# Designing a nanobody against a SpoVG family protein

The target was a SpoVG family protein from the Microgenomates group, possibly a single domain of it.

Target sequence: MEMRDVKIKVFIKDKGNLIANANVSINTVLFSFVTIKGFQIWKSDRFNERLQEQVNITPPTKQTYGRYTPQVFFEDKNKWFELEQMVYDAFNTERQKGNSKPATEEVNIDDIPDNL

Starting nanobody, numbered sequentially along the chain: QVQLQESGGGLVQAGGSLRLSCAASGNLSSALFMGWYRQAPGKERELVAGIFRDGNIEYADSVKGRFTISRDNAKNTVYLQMNSLKPEDTAVYYCAVNIMIGYDYGEQELYWGQGTQVTVSS

Backbone model:
């Protein structure tokens, strides 16, 4: 899968166990880029062996009557796991912007007087 | 498997208060939701109040402002404080936990307690 066929935008959240949301844009044959909003990245008590971290990444859902109803379904689980890794990589890049160096990358928030 | 144990039901006069407790045992690391449903005779079981894994809280419209749900994560226990009780609140109250059992939200299992009777007299 070429990286140009998938674009991922991550939004860091600091609200308990929900640590980020992500929007995933996929280049389709019929409709060009289609954006699926509301992927979720959760802190988890269980170690994710694929990602080597205690995180859980899930597609968009609707919460009703005590259940989560999937709004997006991936028929091929191996393709889902490939997308899962891409979302995790984008999440890693985005969260490191809050801890990274100045200039061309993110800087430490505590160390940057000219940072917003 | 998850086991749920409810307590705190009983008979109370209208305007009174009760506090329901639900202690959960077993592995809750995959829990998506924990909360309370109720069922009055001849009616469908309805959601009363619950807490989703992101901390969002849902209340039925009929109980907003009167009922408060809370959670003690150390004890795996969910509480329902019921104030200003009305005869219409009379029902069997069930604790429920929704567990994700697979890789995504398409595989969920809802576990129920055995229920506790709440009766509100006029």
């Amino acid at each position: 899968m070429e990286m140009r066929d998938v674009k991922i935008k991550v939004f860091i959240k600091d609200k308990g166990n929900l640590i980020a949301n992500a929007n995933v844009s996929i280049n389709t044959v019929l409709f060009s880029f289609v954006t699926i909003k509301g992927f979720q990245i959760w802190k988890s008590d269980r170690f994710n062996e694929r990602l080597q971290e205690q995180v859980n990444i899930t597609p968009p859902t609707k919460q009703t009557y005590g259940r989560y109803t999937p709004q997006v379904f991936f028929e091929d689980k191996n393709k889902w796991f490939e997308l899962e890794q891409m979302v995790y990589d984008a999440f890693n890049t985005e969260r490191q912007k809050g801890n990274s160096k100045p200039a061309t990358e993110e800087v430490n928030i505590d160390d940057i007087p000219d940072n917003l | 498997q998850v086991q749920l144990q409810e307590s705190g039901g009983g008979l109370v006069q209208a305007g009174g208060s009760l506090r329901l407790s639900c202690a959960a045992s077993g592995n809750l690391s995959s829990a998506l939701f924990m909360g309370w449903y109720r069922q009055a005779p001849g009616k469908e079981r309805e959601l009363v109040a619950g807490i989703f894994r992101d901390g969002n809280i849902e209340y039925a419209d009929s109980v907003k402002g009167r009922f408060t749900i809370s959670r003690d994560n150390a004890k795996n226990t969910v509480y329902l404080q019921m104030n200003s009780l009305k005869p219409e609140d009379t029902a069997v109250y069930y604790c429920a936990v929704n567990i994700m059992i697979g890789y995504d939200y398409g595989e969920q299992e809802l576990y129920w307690g055995q229920g506790t009777q709440v009766t509100v007299s006029s």

All structures and outcomes described here were predicted by a model, and none was measured in an experiment.

## Design 1: Phe52→His and Tyr103→Leu

Combining Phe52→His in CDR2 with Tyr103→Leu in CDR3 gave a large predicted loss, and the model could no longer place the nanobody reliably. Phe52 had rested against the target's Gln63, Gly66 and Tyr68, and Tyr103 against its Arg50 and Phe81. Histidine is smaller and more polar than phenylalanine, while leucine has no aromatic face, so either mutation could have been responsible.

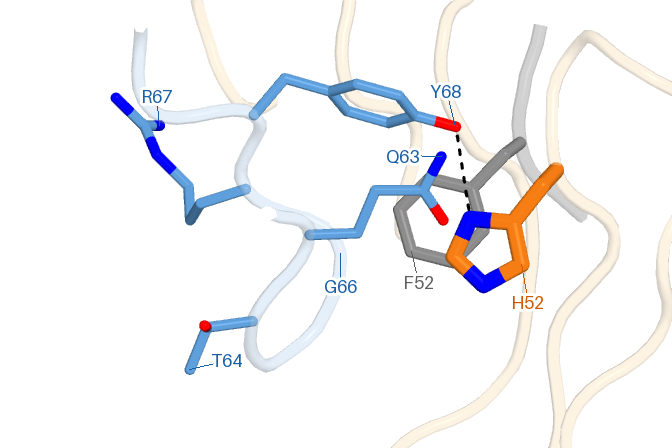
Phe52→His near target Gln63, Gly66 and Tyr68, with the old side chain in gray, the new one in orange and target residues in blue. These views use one predicted model apiece and draw its polar contacts as dashes; the description keeps to bonds found in a majority of the models.

## Design 2: Ser30→Gly

Ser30→Gly in CDR1 made a better predicted binder. Serine had only grazed the target's Arg46, whereas glycine hydrogen-bonded to target Asp45 through its backbone. The neighboring Ser29 gained hydrogen bonds to Asp45 and Arg46, and the binder's Met100 settled against target Asn56, although Tyr103 left target Arg50. Glycine's flexibility probably let CDR1 fit this target loop more closely. This design became the parent sequence.

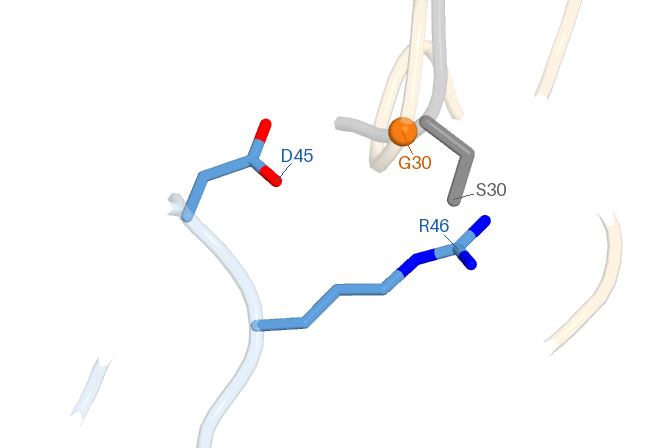
Ser30→Gly beside target Asp45 and Arg46.

## Design 3: Phe52→Pro

With Phe52→Pro in CDR2, predicted affinity fell sharply. The phenyl ring had covered the target's Gln63, Gly66, Arg67 and Tyr68, but the compact proline only brushed Gln63 and Tyr68. The binder's Asp54 and Asn56 also lost their hydrogen bonds to Gln63. New bonds from binder Glu58 to Gln63 and from the Leu32 backbone to Tyr68 apparently did not compensate in this sequence.

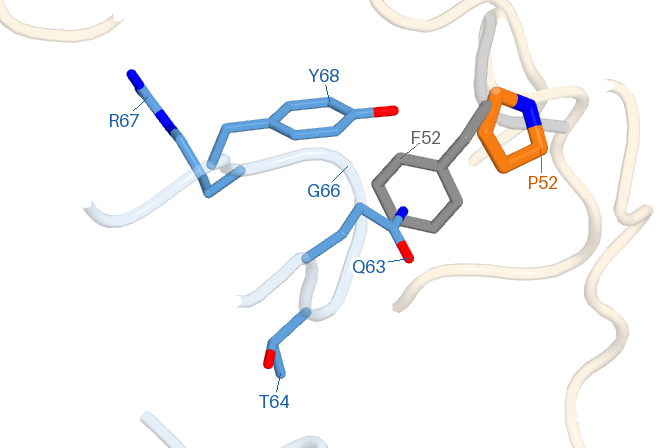
Phe52→Pro with target Gln63, Gly66, Arg67 and Tyr68.

## Design 4: Leu32→Met

Leu32→Met in CDR1 left the modelled interaction much weaker. Methionine lay against the target's Tyr68 just as leucine had, but the binder's Ser29 and Gly30 lost their hydrogen bonds to target Asp45. In CDR2, Arg53 traded its bond to target Asn56 for one to the backbone of target Lys43. The branched leucine may hold the surrounding loops in place better than a flexible, linear side chain does.

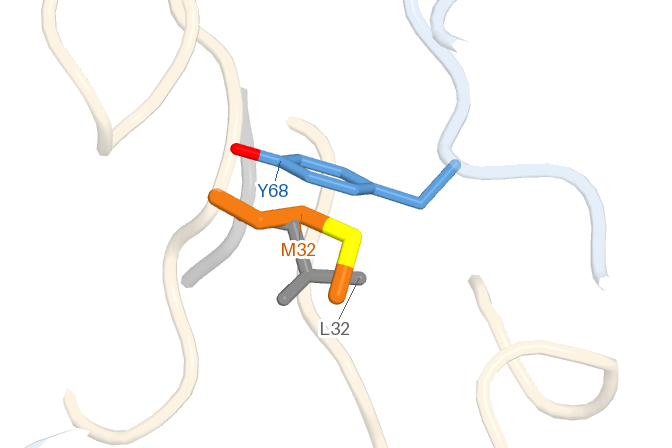
Leu32→Met next to target Tyr68.

## Design 5: Met34→Arg and Phe52→Pro

Pairing Met34→Arg in CDR1 with Phe52→Pro in CDR2 produced a predicted gain. Proline again gave up most of the ring's contact, and the binder's Asp54 and Asn56 again let go of target Gln63. This time, binder Phe33 came to rest against Gln63, and the backbones of both Leu32 and Arg53 hydrogen-bonded to target Tyr68.

Since proline alone had done badly on the same parent, Arg34 made the difference in this pairing. Yet neither methionine nor arginine at 34 touched the target consistently, so direct contacts do not explain it. An indirect effect on loop shape is possible. Both mutations were carried into the new parent sequence.

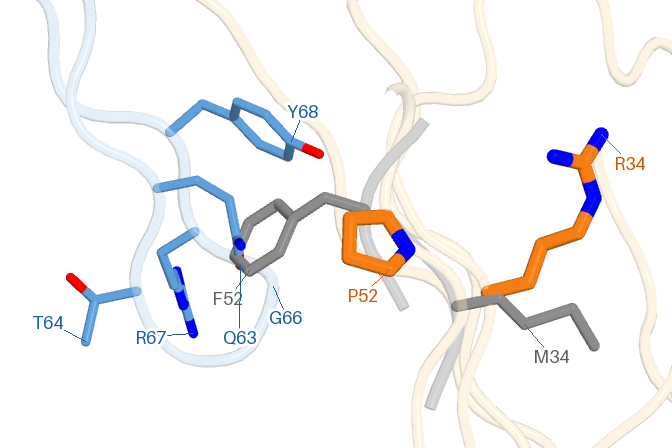
Phe52→Pro and Met34→Arg, with target Gln63, Gly66 and Tyr68.

## Design 6: Ser29→Ala

Ser29→Ala in CDR1 left predicted affinity about the same. Alanine lost the side-chain hydrogen bond to the target's Arg46 but preserved the backbone one, suggesting that the hydroxyl was dispensable. Elsewhere, binder Tyr105 gained a bond to target Gln40, while binder Arg53 lost its backbone bond to target Tyr68. The parent sequence kept serine.

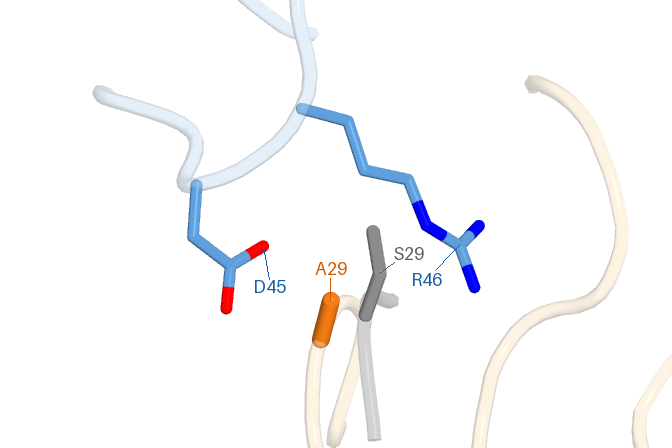
Ser29→Ala beside target Asp45 and Arg46.

## Design 7: Ser29→Asn

Ser29→Asn, at the same CDR1 position, gave a poorer predicted binder. Asparagine leaned against the target's Asp45 and made neither of serine's hydrogen bonds to Arg46, although the binder's Ile101 picked up a backbone bond to that arginine. Together with the alanine result, this suggests that a small residue at 29 lets the main chain reach Arg46.

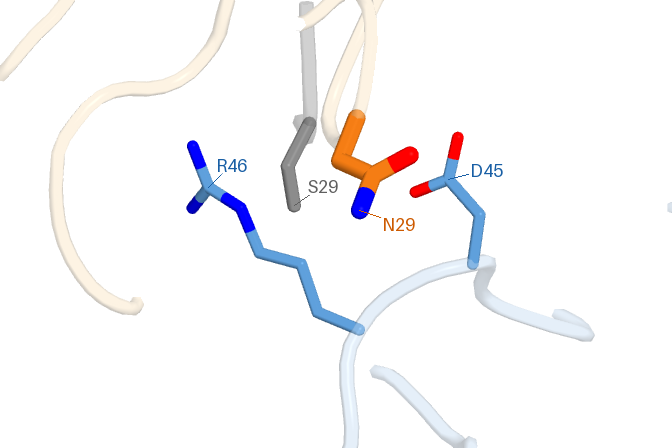
Ser29→Asn beside target Asp45 and Arg46.

## Design 8: Leu28→His and Tyr105→Leu

By the model, a nanobody carrying Leu28→His in CDR1 and Tyr105→Leu in CDR3 was far less likely to bind. No dependable complex emerged. Leu28 had been only at the edge of the target's Asp45, whereas Tyr105 had lain against its Thr58 and Pro70. Aromatic rings stack well on proline, which makes the lost tyrosine the more obvious suspect, but the mutations were not tested separately.

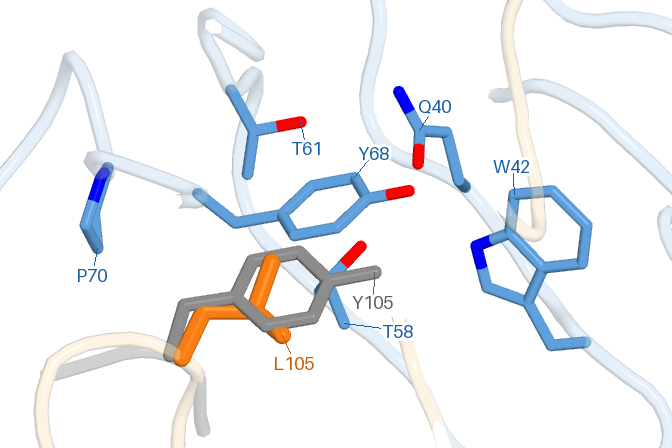
Tyr105→Leu among target Thr58, Tyr68 and Pro70.

## Design 9: Phe33→Ile

Predicted affinity dropped steeply with Phe33→Ile in CDR1, and the binding position became uncertain. Phe33 had covered the target's Gln63 and Gly66. Glycine leaves its backbone exposed for a flat ring to lie on, and the branched isoleucine, though also hydrophobic, probably could not match that shape.

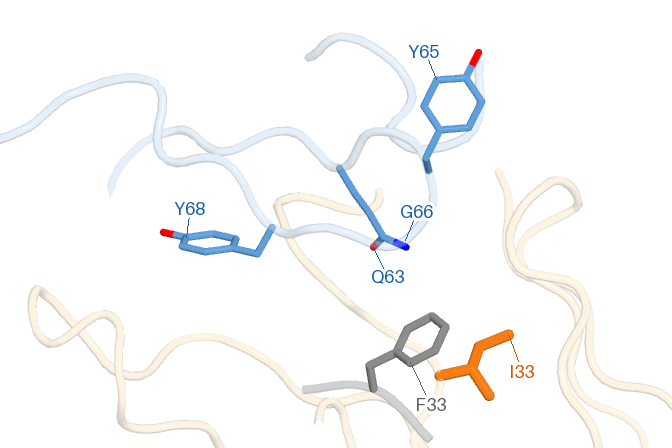
Phe33→Ile near target Gln63, Gly66 and Tyr68.

## Design 10: Glu58→Lys and Asn98→Ser

Glu58→Lys in CDR2 and Asn98→Ser in CDR3 together caused a large predicted loss, leaving no trustworthy docking arrangement. In the parent, Glu58 had hydrogen-bonded to the target's Gln63, and Asn98 to the backbone of its Gly66. Lysine reverses the charge and cannot accept a hydrogen bond, while serine may be too short to reach Gly66. Either or both could have mattered.

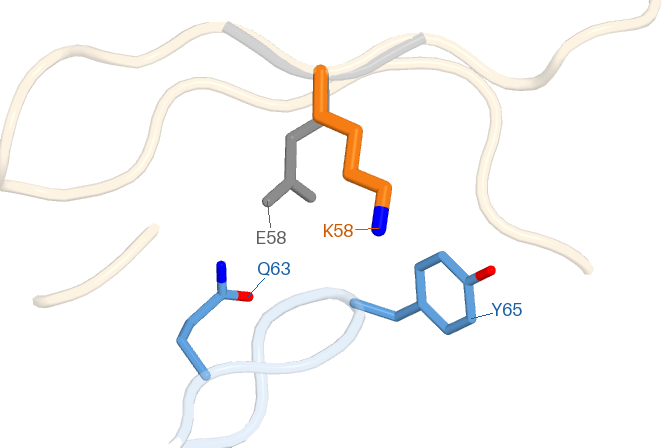
Glu58→Lys near target Gln63 and Tyr65, with the variant laid onto the earlier design's pose.

## Design 11: Phe33→Asn

Phe33→Asn in CDR1 made a much poorer predicted binder, which the model could not dock with any certainty. A small polar amide offers little of the surface that phenylalanine had spread over the target's Gln63 and Gly66. With both a hydrophobic and a polar replacement faring badly, the broad aromatic ring seemed to be what this site needed.

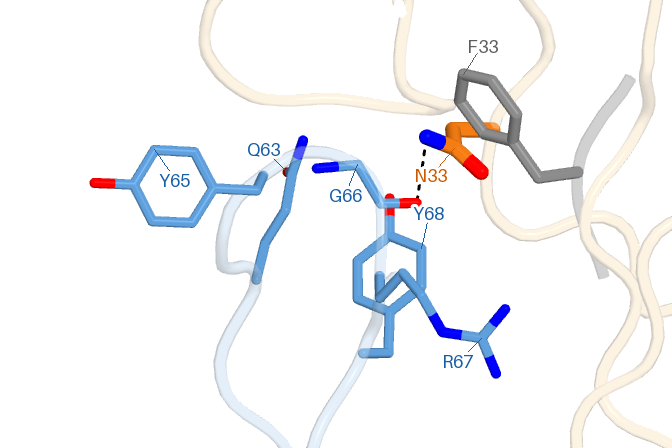
Phe33→Asn near target Gln63, Gly66 and Tyr68.

## Design 12: Gly30→Ser

Gly30→Ser, which restored the original CDR1 residue, greatly weakened the modelled interaction. Glycine had made a backbone hydrogen bond to the target's Asp45, and with serine there was no reliable complex to inspect. The direction agreed with Design 2. However, the starting nanobody had docked with serine here, so the mutations at 34 and 52 may have increased the loop's reliance on glycine.

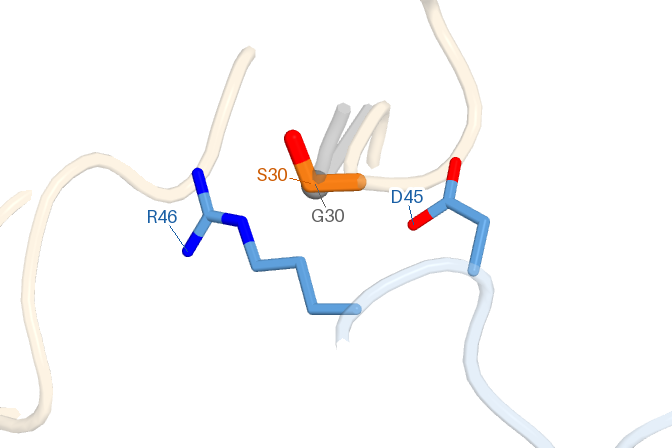
Gly30→Ser by target Asp45 and Arg46, with the variant laid onto the earlier design's pose.

## Design 13: Gly30→Thr and Tyr105→Asp

Predicted affinity fell a long way with Gly30→Thr in CDR1 and Tyr105→Asp in CDR3. Threonine pressed against the target's Arg46 in place of glycine's backbone bond to Asp45, and the binder's Ser29 and Met100 lost their hydrogen bonds to Arg46. Meanwhile, the short, charged aspartate only skimmed target Thr58, Pro59 and Thr61, abandoning tyrosine's contact with Pro70. Both patches were disturbed, so the loss could not be assigned to either alone.

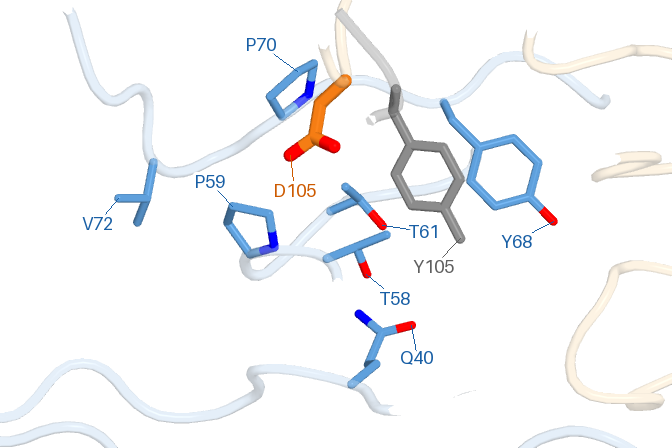
Tyr105→Asp among target Thr58, Pro59, Thr61 and Pro70.

## Design 14: Gly102→Gln and Tyr103→Ser

The CDR3 pair Gly102→Gln and Tyr103→Ser made binding much less likely, according to the model, which found no convincing placement. Gly102 had formed a backbone hydrogen bond to the target's Arg46, and Tyr103 had sat against its Lys77 and Phe81. Glutamine may have restricted a backbone shape available to glycine, or serine may have left too little surface against the target.

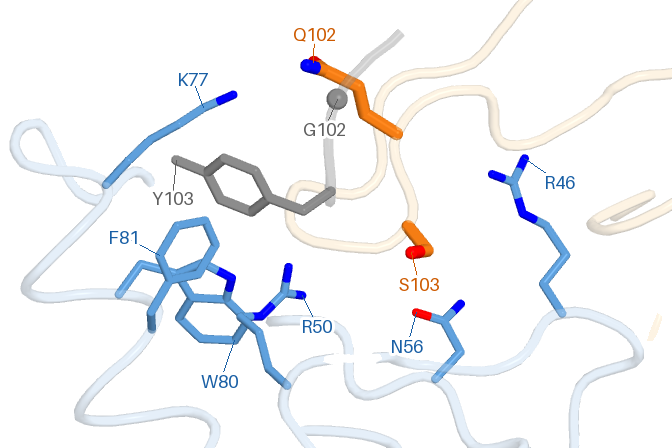
Gly102→Gln and Tyr103→Ser near target Arg46, Lys77 and Phe81.

## Design 15: Leu110→Met

Leu110→Met in CDR3 strengthened the modelled interaction. Leucine had scarcely reached the target's Arg67, while methionine nestled against it, and the binder's Met100 also gained contact with target Arg46. Methionine's longer, flexible side chain is plausibly well suited to lying along the hydrocarbon portion of an arginine. The mutation joined the parent sequence.

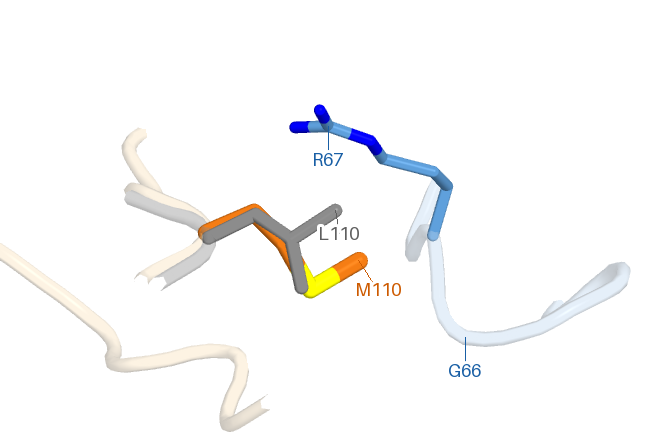
Leu110→Met beside target Gly66 and Arg67.

## Design 16: Asn56→Phe

Asn56→Phe in the binder's CDR2 brought a large predicted loss, with no well-defined complex. This asparagine had no persistent contact with the target in the parent, so lost contacts do not account for the result. A bulky hydrophobic ring may have distorted the CDR2 turn or crowded the target.

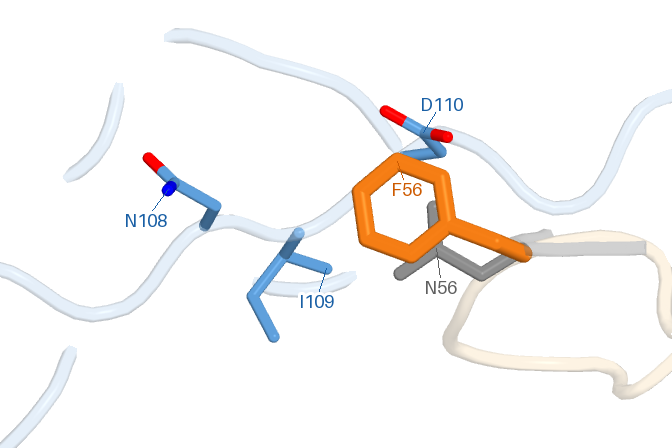
Binder Asn56→Phe with target Asn108, Ile109 and Asp110, the variant laid onto the earlier design's pose.

## Design 17: Gly55→Asp

With Gly55→Asp in CDR2, the modelled interaction was essentially unchanged. Glycine had made no lasting contact, and aspartate only grazed the target's Asn17. In CDR3, Tyr103 gained a backbone bond to target Asn56, Tyr105 exchanged target Pro59 and Phe74 for Thr61 and Tyr68, and Met100 lost its side-chain contact with target Arg46. These shifts apparently balanced out, and the parent sequence retained glycine.

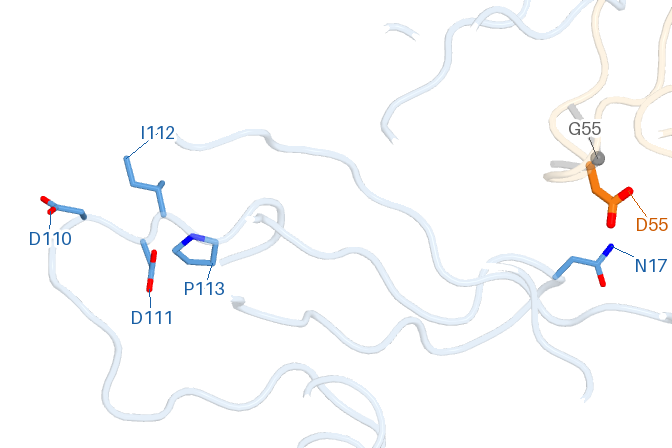
Gly55→Asp with target Asn17, Asp110 and Asp111.

## Design 18: Leu32→Gly and Gln108→Tyr

Leu32→Gly in CDR1 plus Gln108→Tyr in CDR3 yielded a far poorer predicted binder, whose position on the target was unresolved. Both original residues had rested against the target's Tyr68 and hydrogen-bonded to it, Leu32 through its own backbone and Gln108 to the tyrosine's backbone. Glycine removes the leucine's hydrophobic surface, and tyrosine is unlikely to reproduce the glutamine's bond, though their separate effects remained unknown.

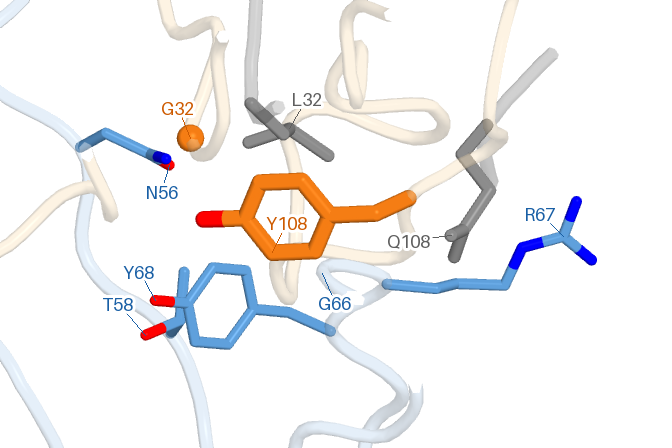
Gln108→Tyr and Leu32→Gly around target Gly66, Arg67 and Tyr68.

## The final sequence

The best design overall was Design 15, carrying Ser30→Gly, Met34→Arg, Phe52→Pro and Leu110→Met. It was a far better predicted binder than the starting nanobody, and the model was confident in its interface.

Final sequence: QVQLQESGGGLVQAGGSLRLSCAASGNLSGALFRGWYRQAPGKERELVAGIPRDGNIEYADSVKGRFTISRDNAKNTVYLQMNSLKPEDTAVYYCAVNIMIGYDYGEQEMYWGQGTQVTVSS

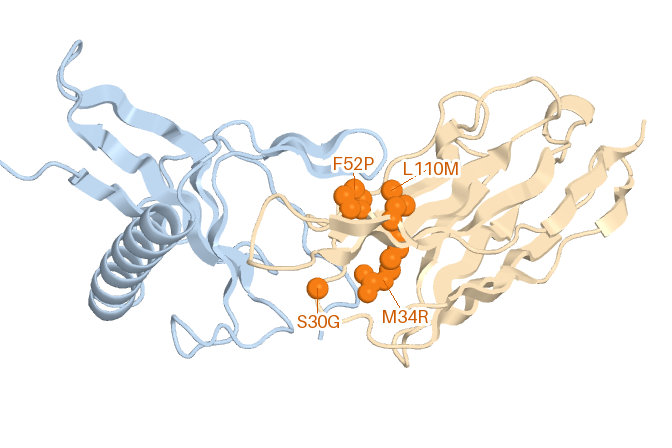
The whole final complex, with the target in pale blue, the binder in pale orange and side chains that differ from the start as orange spheres.

## What this target wants from a binder

The predictions favor a binder that wraps the target stretch from Gln63 to Tyr68. Branched Leu32, aromatic Phe33, Arg53 and Gln108 gathered around target Tyr68, with Phe33 also covering Gln63 and Gly66, and the long, flexible Met110 lying against Arg67. Polar side chains supplied hydrogen bonds, from binder Glu58 to Gln63 and from Asn98 to the Gly66 backbone. The framework's Tyr37 and Leu47 met target Tyr65, while binder Arg53 and Asp54 lay against target Trp42, though these positions were never varied.

At the target's Asp45 and Arg46 loop, the model favors a close backbone approach, with serine or alanine at binder position 29 and glycine at 30, supported by Met100. The target patch of Thr58, Pro59, Pro70 and Trp80 appears to suit a large aromatic like Tyr105. Replacements at 103 and 105 fared badly, but always alongside another mutation.

The predictions argue against replacing the ring at binder position 33 with isoleucine or asparagine, enlarging residue 29 or 30, swapping Leu32 for methionine, or putting phenylalanine at 56. Proline at 52 was favored only together with Arg34, so those residues are best kept as a pair.